Side-chain swaps in a minibinder against a Bacillales HEAT repeat protein

The binder covers a mostly helical surface of a HEAT repeat domain-containing protein from Bacillales, where a band of hydrophobic side chains is bordered by charged ones. All structures and effects on binding described here are evaluated in silico from a model of the interface, and none is measured.

Target sequence: MALYGEEFDLIQDTLVKFSNSEDENIRGIAILCYGDLARIYGNIDKNLVLPIVSKGLKDKSSFVKGHSNSALDDIKFFVK

Starting binder, 68 residues: SPAESERESERLIAEVIAVFLRARAAGTREARRAAMRYLRAILRSPRPSPAARALARRLLRRLEEMEQ

The predicted pose of the binder on its target:
């Protein structure tokens, strides 16, 4: 079934790249999207994503910090 | 500048992904159709870089599959 098809890996890899962007809006959106991925699929590459979200919790941007808190909550709730 | 152009392309790509994921997370026909309209509008525009256009096209096709 194509629900977890090739776009999942592409999206996740793109969000990893964008989470390192110099643009706080791009970083924040990328991290917010990890929460959505966790909600949709109930799975995410924790070894890849948790370091990114943890770093975002210490970001200089309040926008990024807020989205990092939300993403962490979503990951804890939806991902086993 | 090339750096600003790349940043604008990346912002659009992030937006396209976010719109797609939000529609998937909502899980309703209405949210899916709204996302499809957004992606179609992006594809009619000359604005997207080739990378942004390819992604929007791919995600739109995915939503169309889910519609059926």
């Amino acid at each position: 079934m194509a629900l977890y098809g090739e776009e999942f890996d592409l999206i996740q890899d793109t969000l990893v790249k964008f989470s390192n962007s110099e643009d706080e809006n791009i970083r924040g959106i990328a991290i917010l999207c990890y929460g959505d991925l966790a909600r949709i699929y109930g799975n995410i590459d924790k070894n890849l994503v948790l370091p990114i979200v943890s770093k975002g919790l210490k970001d200089k941007s309040s926008f990024v910090k807020g989205h990092s808190n939300s993403a962490l909550d979503d990951i804890k709730f939806f991902v086993k | 500048s090339p750096a600003e152009s790349e940043r604008e392309s990346e912002r659009l790509i992030a937006e396209v992904i976010a719109v797609f994921l939000r529609a998937r997370a909502a899980g309703t026909r209405e949210a899916r159709r709204a996302a499809m309209r957004y992606l179609r509008a992006i594809l009619r525009s000359p604005r997207p870089s080739p990378a942004a256009r390819a992604l929007a096209r791919r995600l739109l096709r995915r939503l169309e599959e889910m519609e059926q």

In the starting model, the binder's first helix lies along the target's Ile11, Leu15, Phe18, Ile26, Ile29, Cys33 and Ile40, and forms salt bridges with its Lys17, Asp23 and Asp36. The binder's third helix reaches target Glu6, Glu7 and Leu10. Each candidate carries swaps in the binder and is compared with the parent, the best design up to that point.

1. R62A+M66T underperforms the starting design in silico. Binder Arg62 lies against target Glu7 and forms a salt bridge with it, whereas the short, uncharged alanine only grazes that residue. Binder Arg24 also loses its hydrogen bond to target Tyr41. Position 66 has no steady target contact as methionine or threonine, so the lost charge pair is the likelier cause.

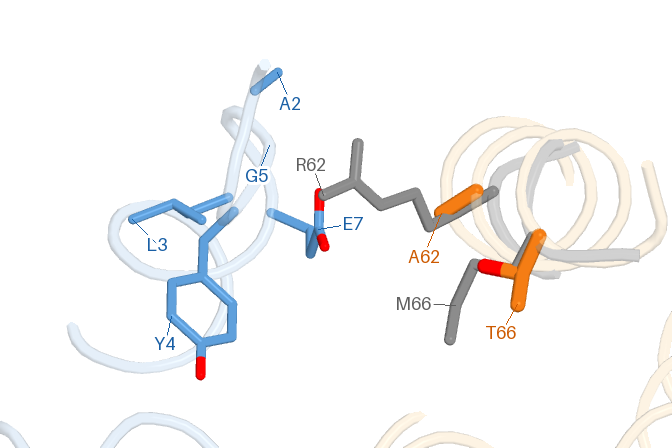
R62A+M66T near target Tyr4, Gly5 and Glu7, with old side chains in gray, new ones in orange and target residues in blue. These views use one predicted model apiece and draw its polar contacts as dashes; the text counts only contacts that most of the models share.

2. For A18R+R62I, the predicted effect is negative. Binder Arg18 rests on target Ile29 and Leu32, where alanine only brushed Ile29 and Cys33. Ile62 keeps contact with target Glu7 but cannot pair with its charge, and binder Arg58 loses its salt bridge to target Glu6. Together with the first candidate, this suggests that the acidic edge favors a positive partner at position 62.

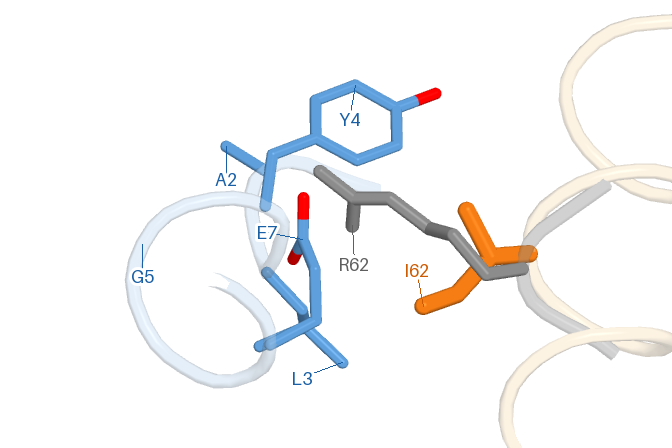
R62I beside target Tyr4, Gly5 and Glu7.

3. I17V+E65D underperforms by a large margin in silico. Binder Ile17 sits against target Thr14 and Leu15, while valine, one carbon smaller, makes only glancing contact with these and with Ile11 and Cys33. Position 65 has no steady target contact in either form, so looser packing in the hydrophobic band probably explains the drop.

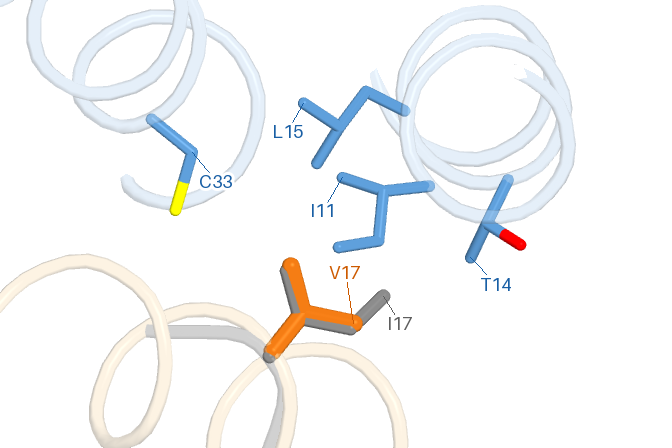
I17V among target Ile11, Thr14, Leu15 and Cys33.

4. The predicted effect of A14Q+I17V is strongly negative. Binder Gln14 retains alanine's contacts with target Phe18 and Ile29, adds Ile26 and hydrogen-bonds to the Ile26 backbone. However, Val17 scarcely reaches target Ile11 and Leu15, the binder shifts, and its Arg7 leaves target Asp23. A long polar side chain may fit poorly on this hydrophobic patch, but its effect cannot be separated from that of the valine.

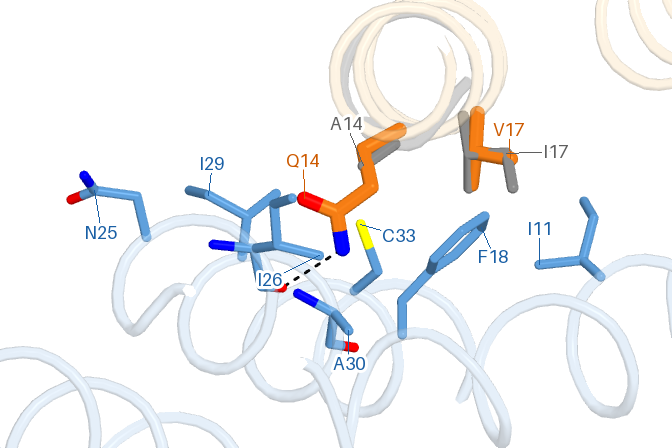
A14Q+I17V with target Ile11, Phe18, Ile26, Ile29 and Cys33.

5. E10D+A25G outperforms the parent in silico. Binder Asp10 keeps glutamate's salt bridge to target Lys17 and its contact with Phe18. Gly25 only skims target Arg39 and Ile40, which alanine rested against. Elsewhere, binder Glu6 pairs with target Lys17, binder Ile17 reaches Cys33, and binder Arg24 settles against Tyr41. The smaller side chains may let the helix seat more closely, though neither swap is tested alone. Both are carried forward in the new parent.

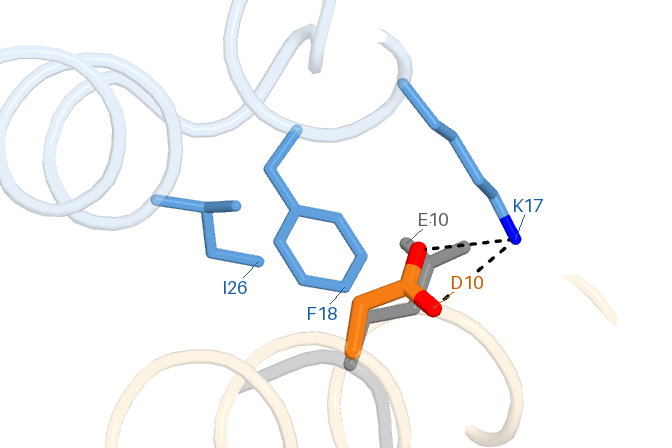
E10D beside target Lys17, Phe18 and Ile26.

6. D10V+R61F has a large negative predicted effect. Binder Val10 touches target Phe18 and Ile26 but gives up aspartate's salt bridge to Lys17. Binder Glu6 loses its bridge to that lysine too, and binder Arg58 loses a hydrogen bond to the backbone of target Glu6. Position 61 makes no steady target contact before or after, which points to position 10, where extra hydrophobic contact seems a poor substitute for an acid.

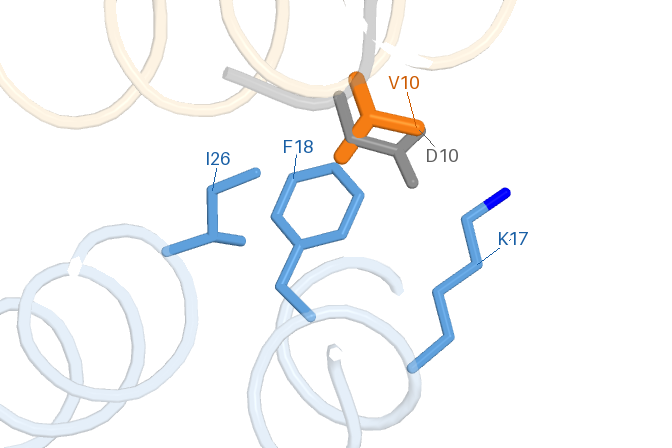
D10V beside target Lys17, Phe18 and Ile26.

7. With L21A+G25N, the candidate greatly underperforms in silico. Binder Leu21 spans target Ile11, Cys33, Asp36, Leu37 and Ile40 in the parent. After the swaps the binder adopts a different pose, in which its Ala21 touches the target's Asn25 and its own Asn25 hydrogen-bonds to that same residue. Removing a central hydrophobic anchor plausibly unseats the helix, although replacing the glycine may contribute.

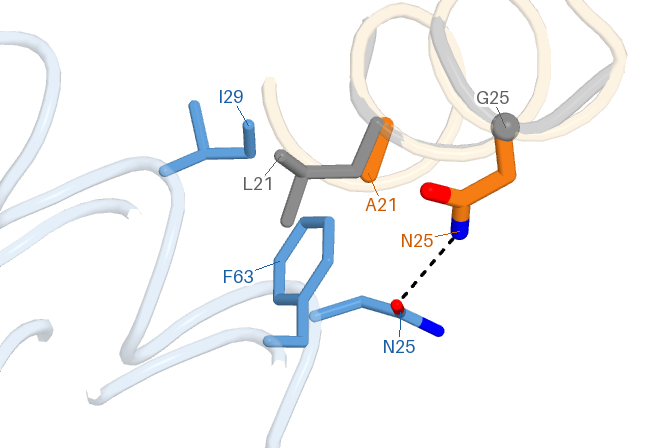
L21A+G25N, with the old binder laid onto the new pose, near target Asn25, Ile29 and Phe63.

8. The predicted effect of I17M+E65D is negative. Binder Met17 preserves isoleucine's contacts with target Ile11, Thr14 and Leu15 but trades Cys33 for Phe18. Position 65 again has no steady partner on the target. Because methionine is also hydrophobic, the site seems sensitive to shape, and the flexible, unbranched chain may fill it less well than isoleucine.

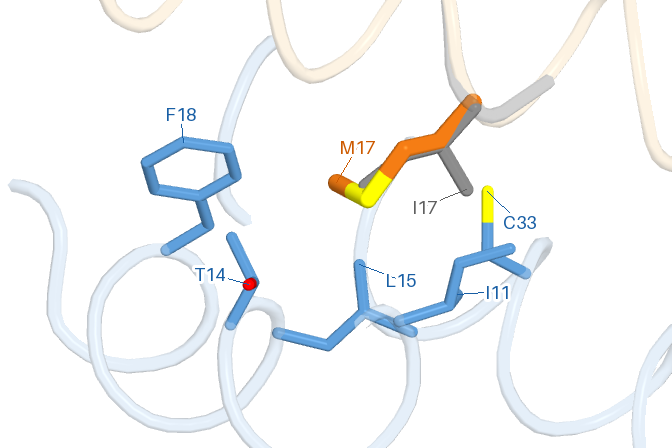
I17M among target Ile11, Thr14, Leu15, Phe18 and Cys33.

9. For R11F+A14V, the predicted effect is positive. In the parent, binder Arg11 touches target Ile26 and binder Ala14 touches Phe18. Phe11 now covers Ile26 and Ile29, and Val14 meets both of these as well as Phe18. Binder Arg7 gains a salt bridge to target Asp23, and binder Leu59 reaches target Ile11. Fuller burial of the hydrophobic patch appears to outweigh the losses: binder Glu6 and Asp10 no longer pair with target Lys17, and binder Leu21 leaves Leu37. The two swaps, whose shares are unresolved, both pass into the new parent.

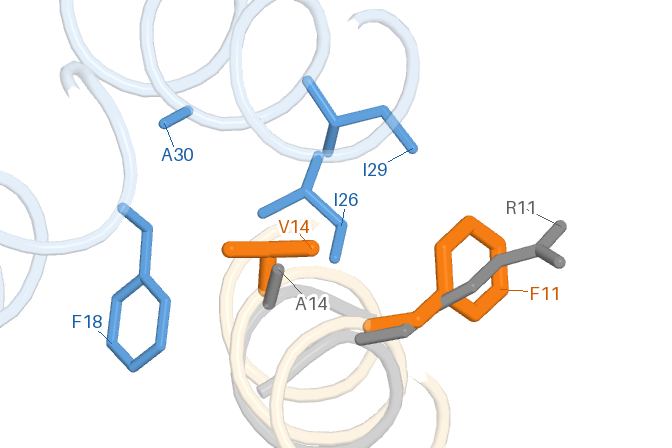
R11F+A14V against target Phe18, Ile26, Ile29 and Ala30.

10. R7E+R22E performs about as well as the parent in silico. Binder Glu7 replaces a salt bridge to target Asp23 with a nearby like charge, and binder Glu22 has no steady contact where arginine paired with target Asp36. The contacts would suggest a penalty and do not explain its absence, though exposed salt bridges often contribute little. The parent is retained.

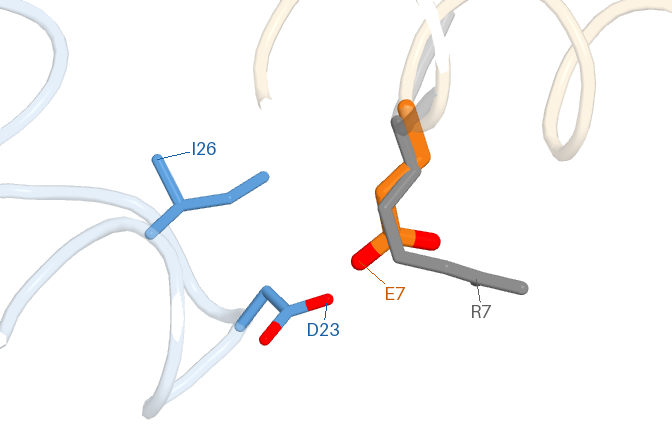
R7E near target Asp23 and Ile26.

11. The predicted effect of A18F+R22L is roughly neutral, and the parent stands. Binder Phe18 lies against target Leu32 and Cys33, a fuller contact than alanine's light touch on Ile29 and Cys33. Leu22 forfeits the salt bridge to target Asp36, and binder Leu21 loses contact with target Ile11. The gains and losses may cancel, or each may simply be small.

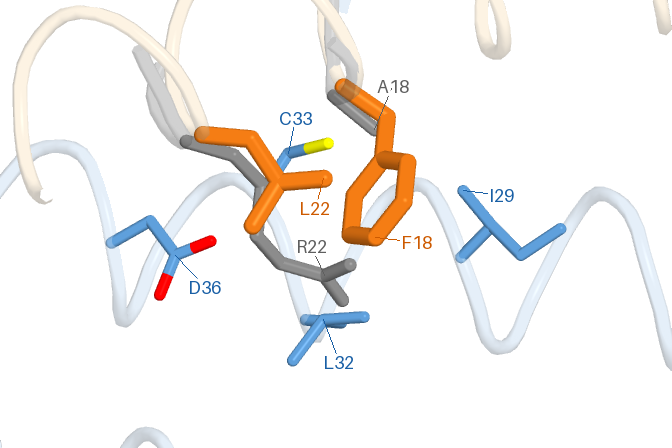
A18F+R22L near target Ile29, Leu32, Cys33 and Asp36.

12. V14W+R58Y underperforms severely in silico. In the parent, binder Val14 nestles among target Phe18, Ile26 and Ile29, while binder Arg58 pairs with target Glu6 and leans on Leu10. The candidate cannot be placed on the target with confidence, so its contacts are unknown. Tryptophan may be too bulky for the space valine fills, and tyrosine lacks the charge to pair with Glu6, but either explanation is tentative.

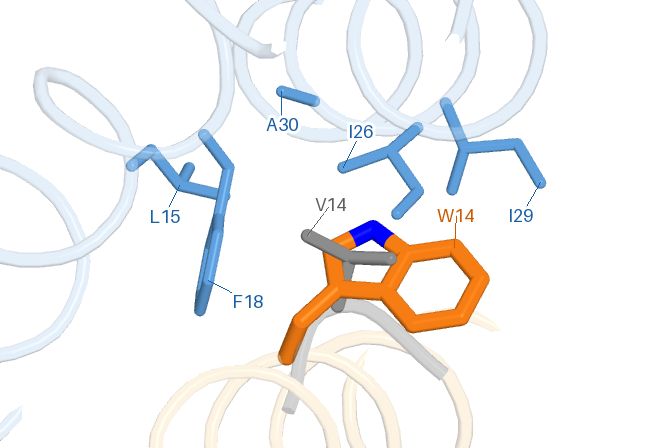
V14W with target Leu15, Phe18, Ile26, Ile29 and Ala30.

13. E15G+P48A leaves predicted binding essentially unchanged and is not carried forward. Neither binder position, 15 in the first helix or 48 in a loop, has a steady target contact before or after. Binder Asp10 regains its bridge to target Lys17 while binder Val14 loses Ile26, with no clear net effect.

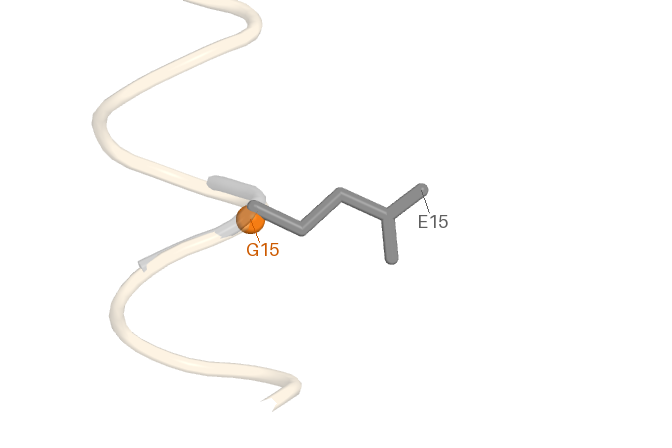
E15G, with no target residue close enough to be drawn.

14. For D10L+F20K, the predicted effect is strongly negative. Binder Leu10 touches target Phe18 as aspartate does. Binder Phe20 lies on target Glu7 and Ile11, but Lys20 instead forms a salt bridge with target Asp36, and the binder takes a different pose. Losing the aromatic ring may release the helix from its original position, though the loss of Asp10 could also account for the drop.

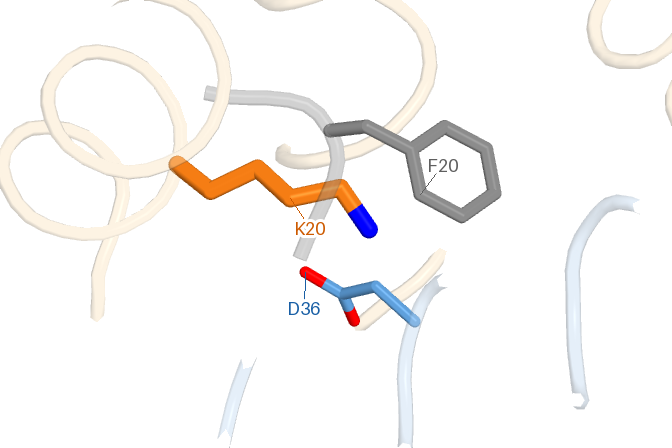
F20K near target Asp36, with the old binder laid onto the new pose.

15. D10V+R22H markedly underperforms the parent in silico. Binder Val10 again adds target Ile26 to the Phe18 contact, and His22 loses arginine's bridge to target Asp36. Other replacements of Arg22 appear in neutral candidates, so Val10 is the likelier cause. This parent shows no salt bridge from Asp10 to target Lys17, however, so the listed contacts leave the size of the drop unexplained. An acid near the lysine may help even without a steady pairing.

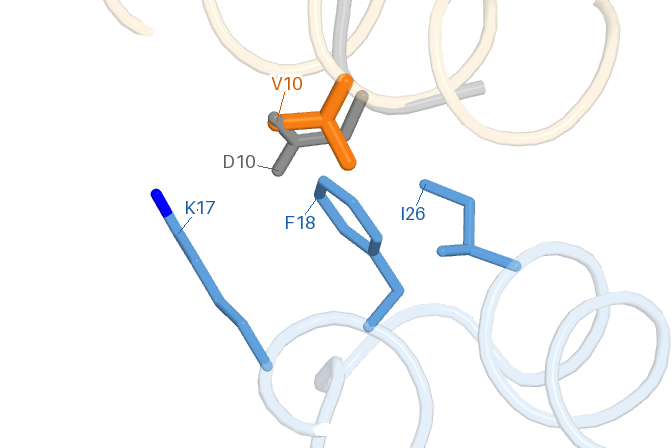
D10V near target Lys17, Phe18 and Ile26.

16. I17V+G25Y has a negative predicted effect. Binder Val17 holds on to target Leu15 but loses isoleucine's contacts with Ile11, Thr14 and Cys33. Tyr25 lies against target Arg39 and Ile40, which glycine hardly reaches, and hydrogen-bonds to Arg39, while binder Arg24 slips off target Tyr41. As in the earlier Val17 candidates, an underfilled hydrophobic site is a likely cause, and the tyrosine's own effect is unclear.

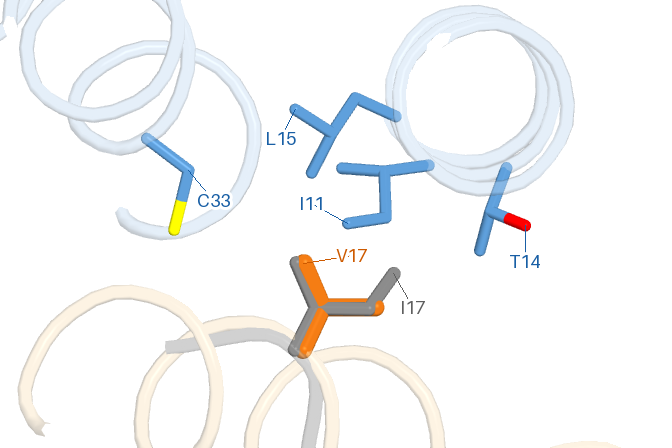
I17V within reach of target Ile11, Thr14, Leu15 and Cys33.

17. F11I+F20V underperforms in silico. Binder Ile11 keeps target Ile26 but loses Ile29, and binder Val20 only grazes target Glu7 and no longer meets target Ile11. Binder Val14 also loses Ile26, and binder Arg24 loses both its packing and its hydrogen bond with Tyr41. The smaller side chains probably cover less hydrophobic surface than the rings they replace.

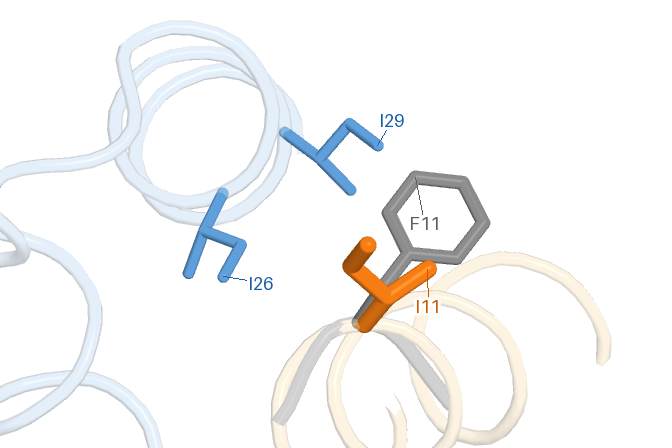
F11I beside target Ile26 and Ile29.

The best design overall is candidate 9, which carries E10D+R11F+A14V+A25G. It outperforms the starting design by a large margin in silico, and its predicted interface is confident.

Final binder: SPAESERESDFLIVEVIAVFLRARGAGTREARRAAMRYLRAILRSPRPSPAARALARRLLRRLEEMEQ

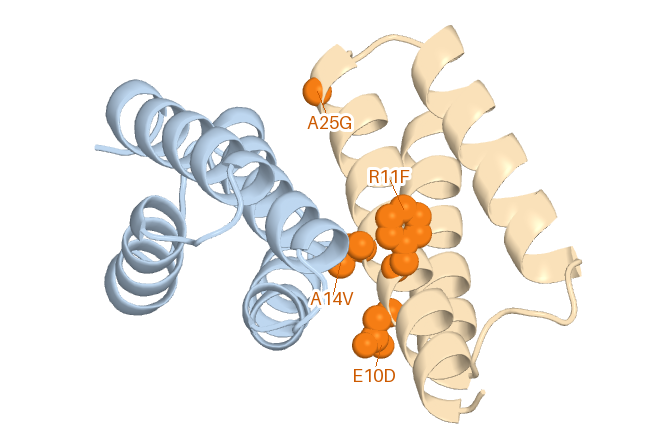
The final complex, with the target in pale blue, the binder in pale orange and side chains that differ from the start as orange spheres.

The predictions favor a binder whose first helix fills the target's hydrophobic band with closely fitted side chains. Phenylalanine at binder position 11 and valine at 14, alongside Ile13, cover the patch formed by target Phe18, Ile26 and Ile29. Isoleucine at 17 fits among target Ile11, Thr14, Leu15 and Cys33. Phenylalanine at 20 and leucine at 21 continue the cover across target Ile11 toward Ile40, with glycine at 25 in the best design.

Around this core, the predictions favor aspartate at binder position 10, near target Lys17, and keeping the arginines at 24, 58 and 62, which face target Glu6, Glu7 and Tyr41. Binder Leu55 and Leu59 add contact with target Leu10 and Ile11. The salt bridges from binder positions 7 and 22 appear dispensable, and positions 15, 18 and 48 seem to tolerate some change.

Since the swaps come in pairs, preferences at single positions remain inferences. On that basis, the predictions disfavor smaller side chains at binder positions 11, 17, 20 and 21, methionine at 17, glutamine or tryptophan at 14, a hydrophobic residue at 10, and loss of the positive charge at 62.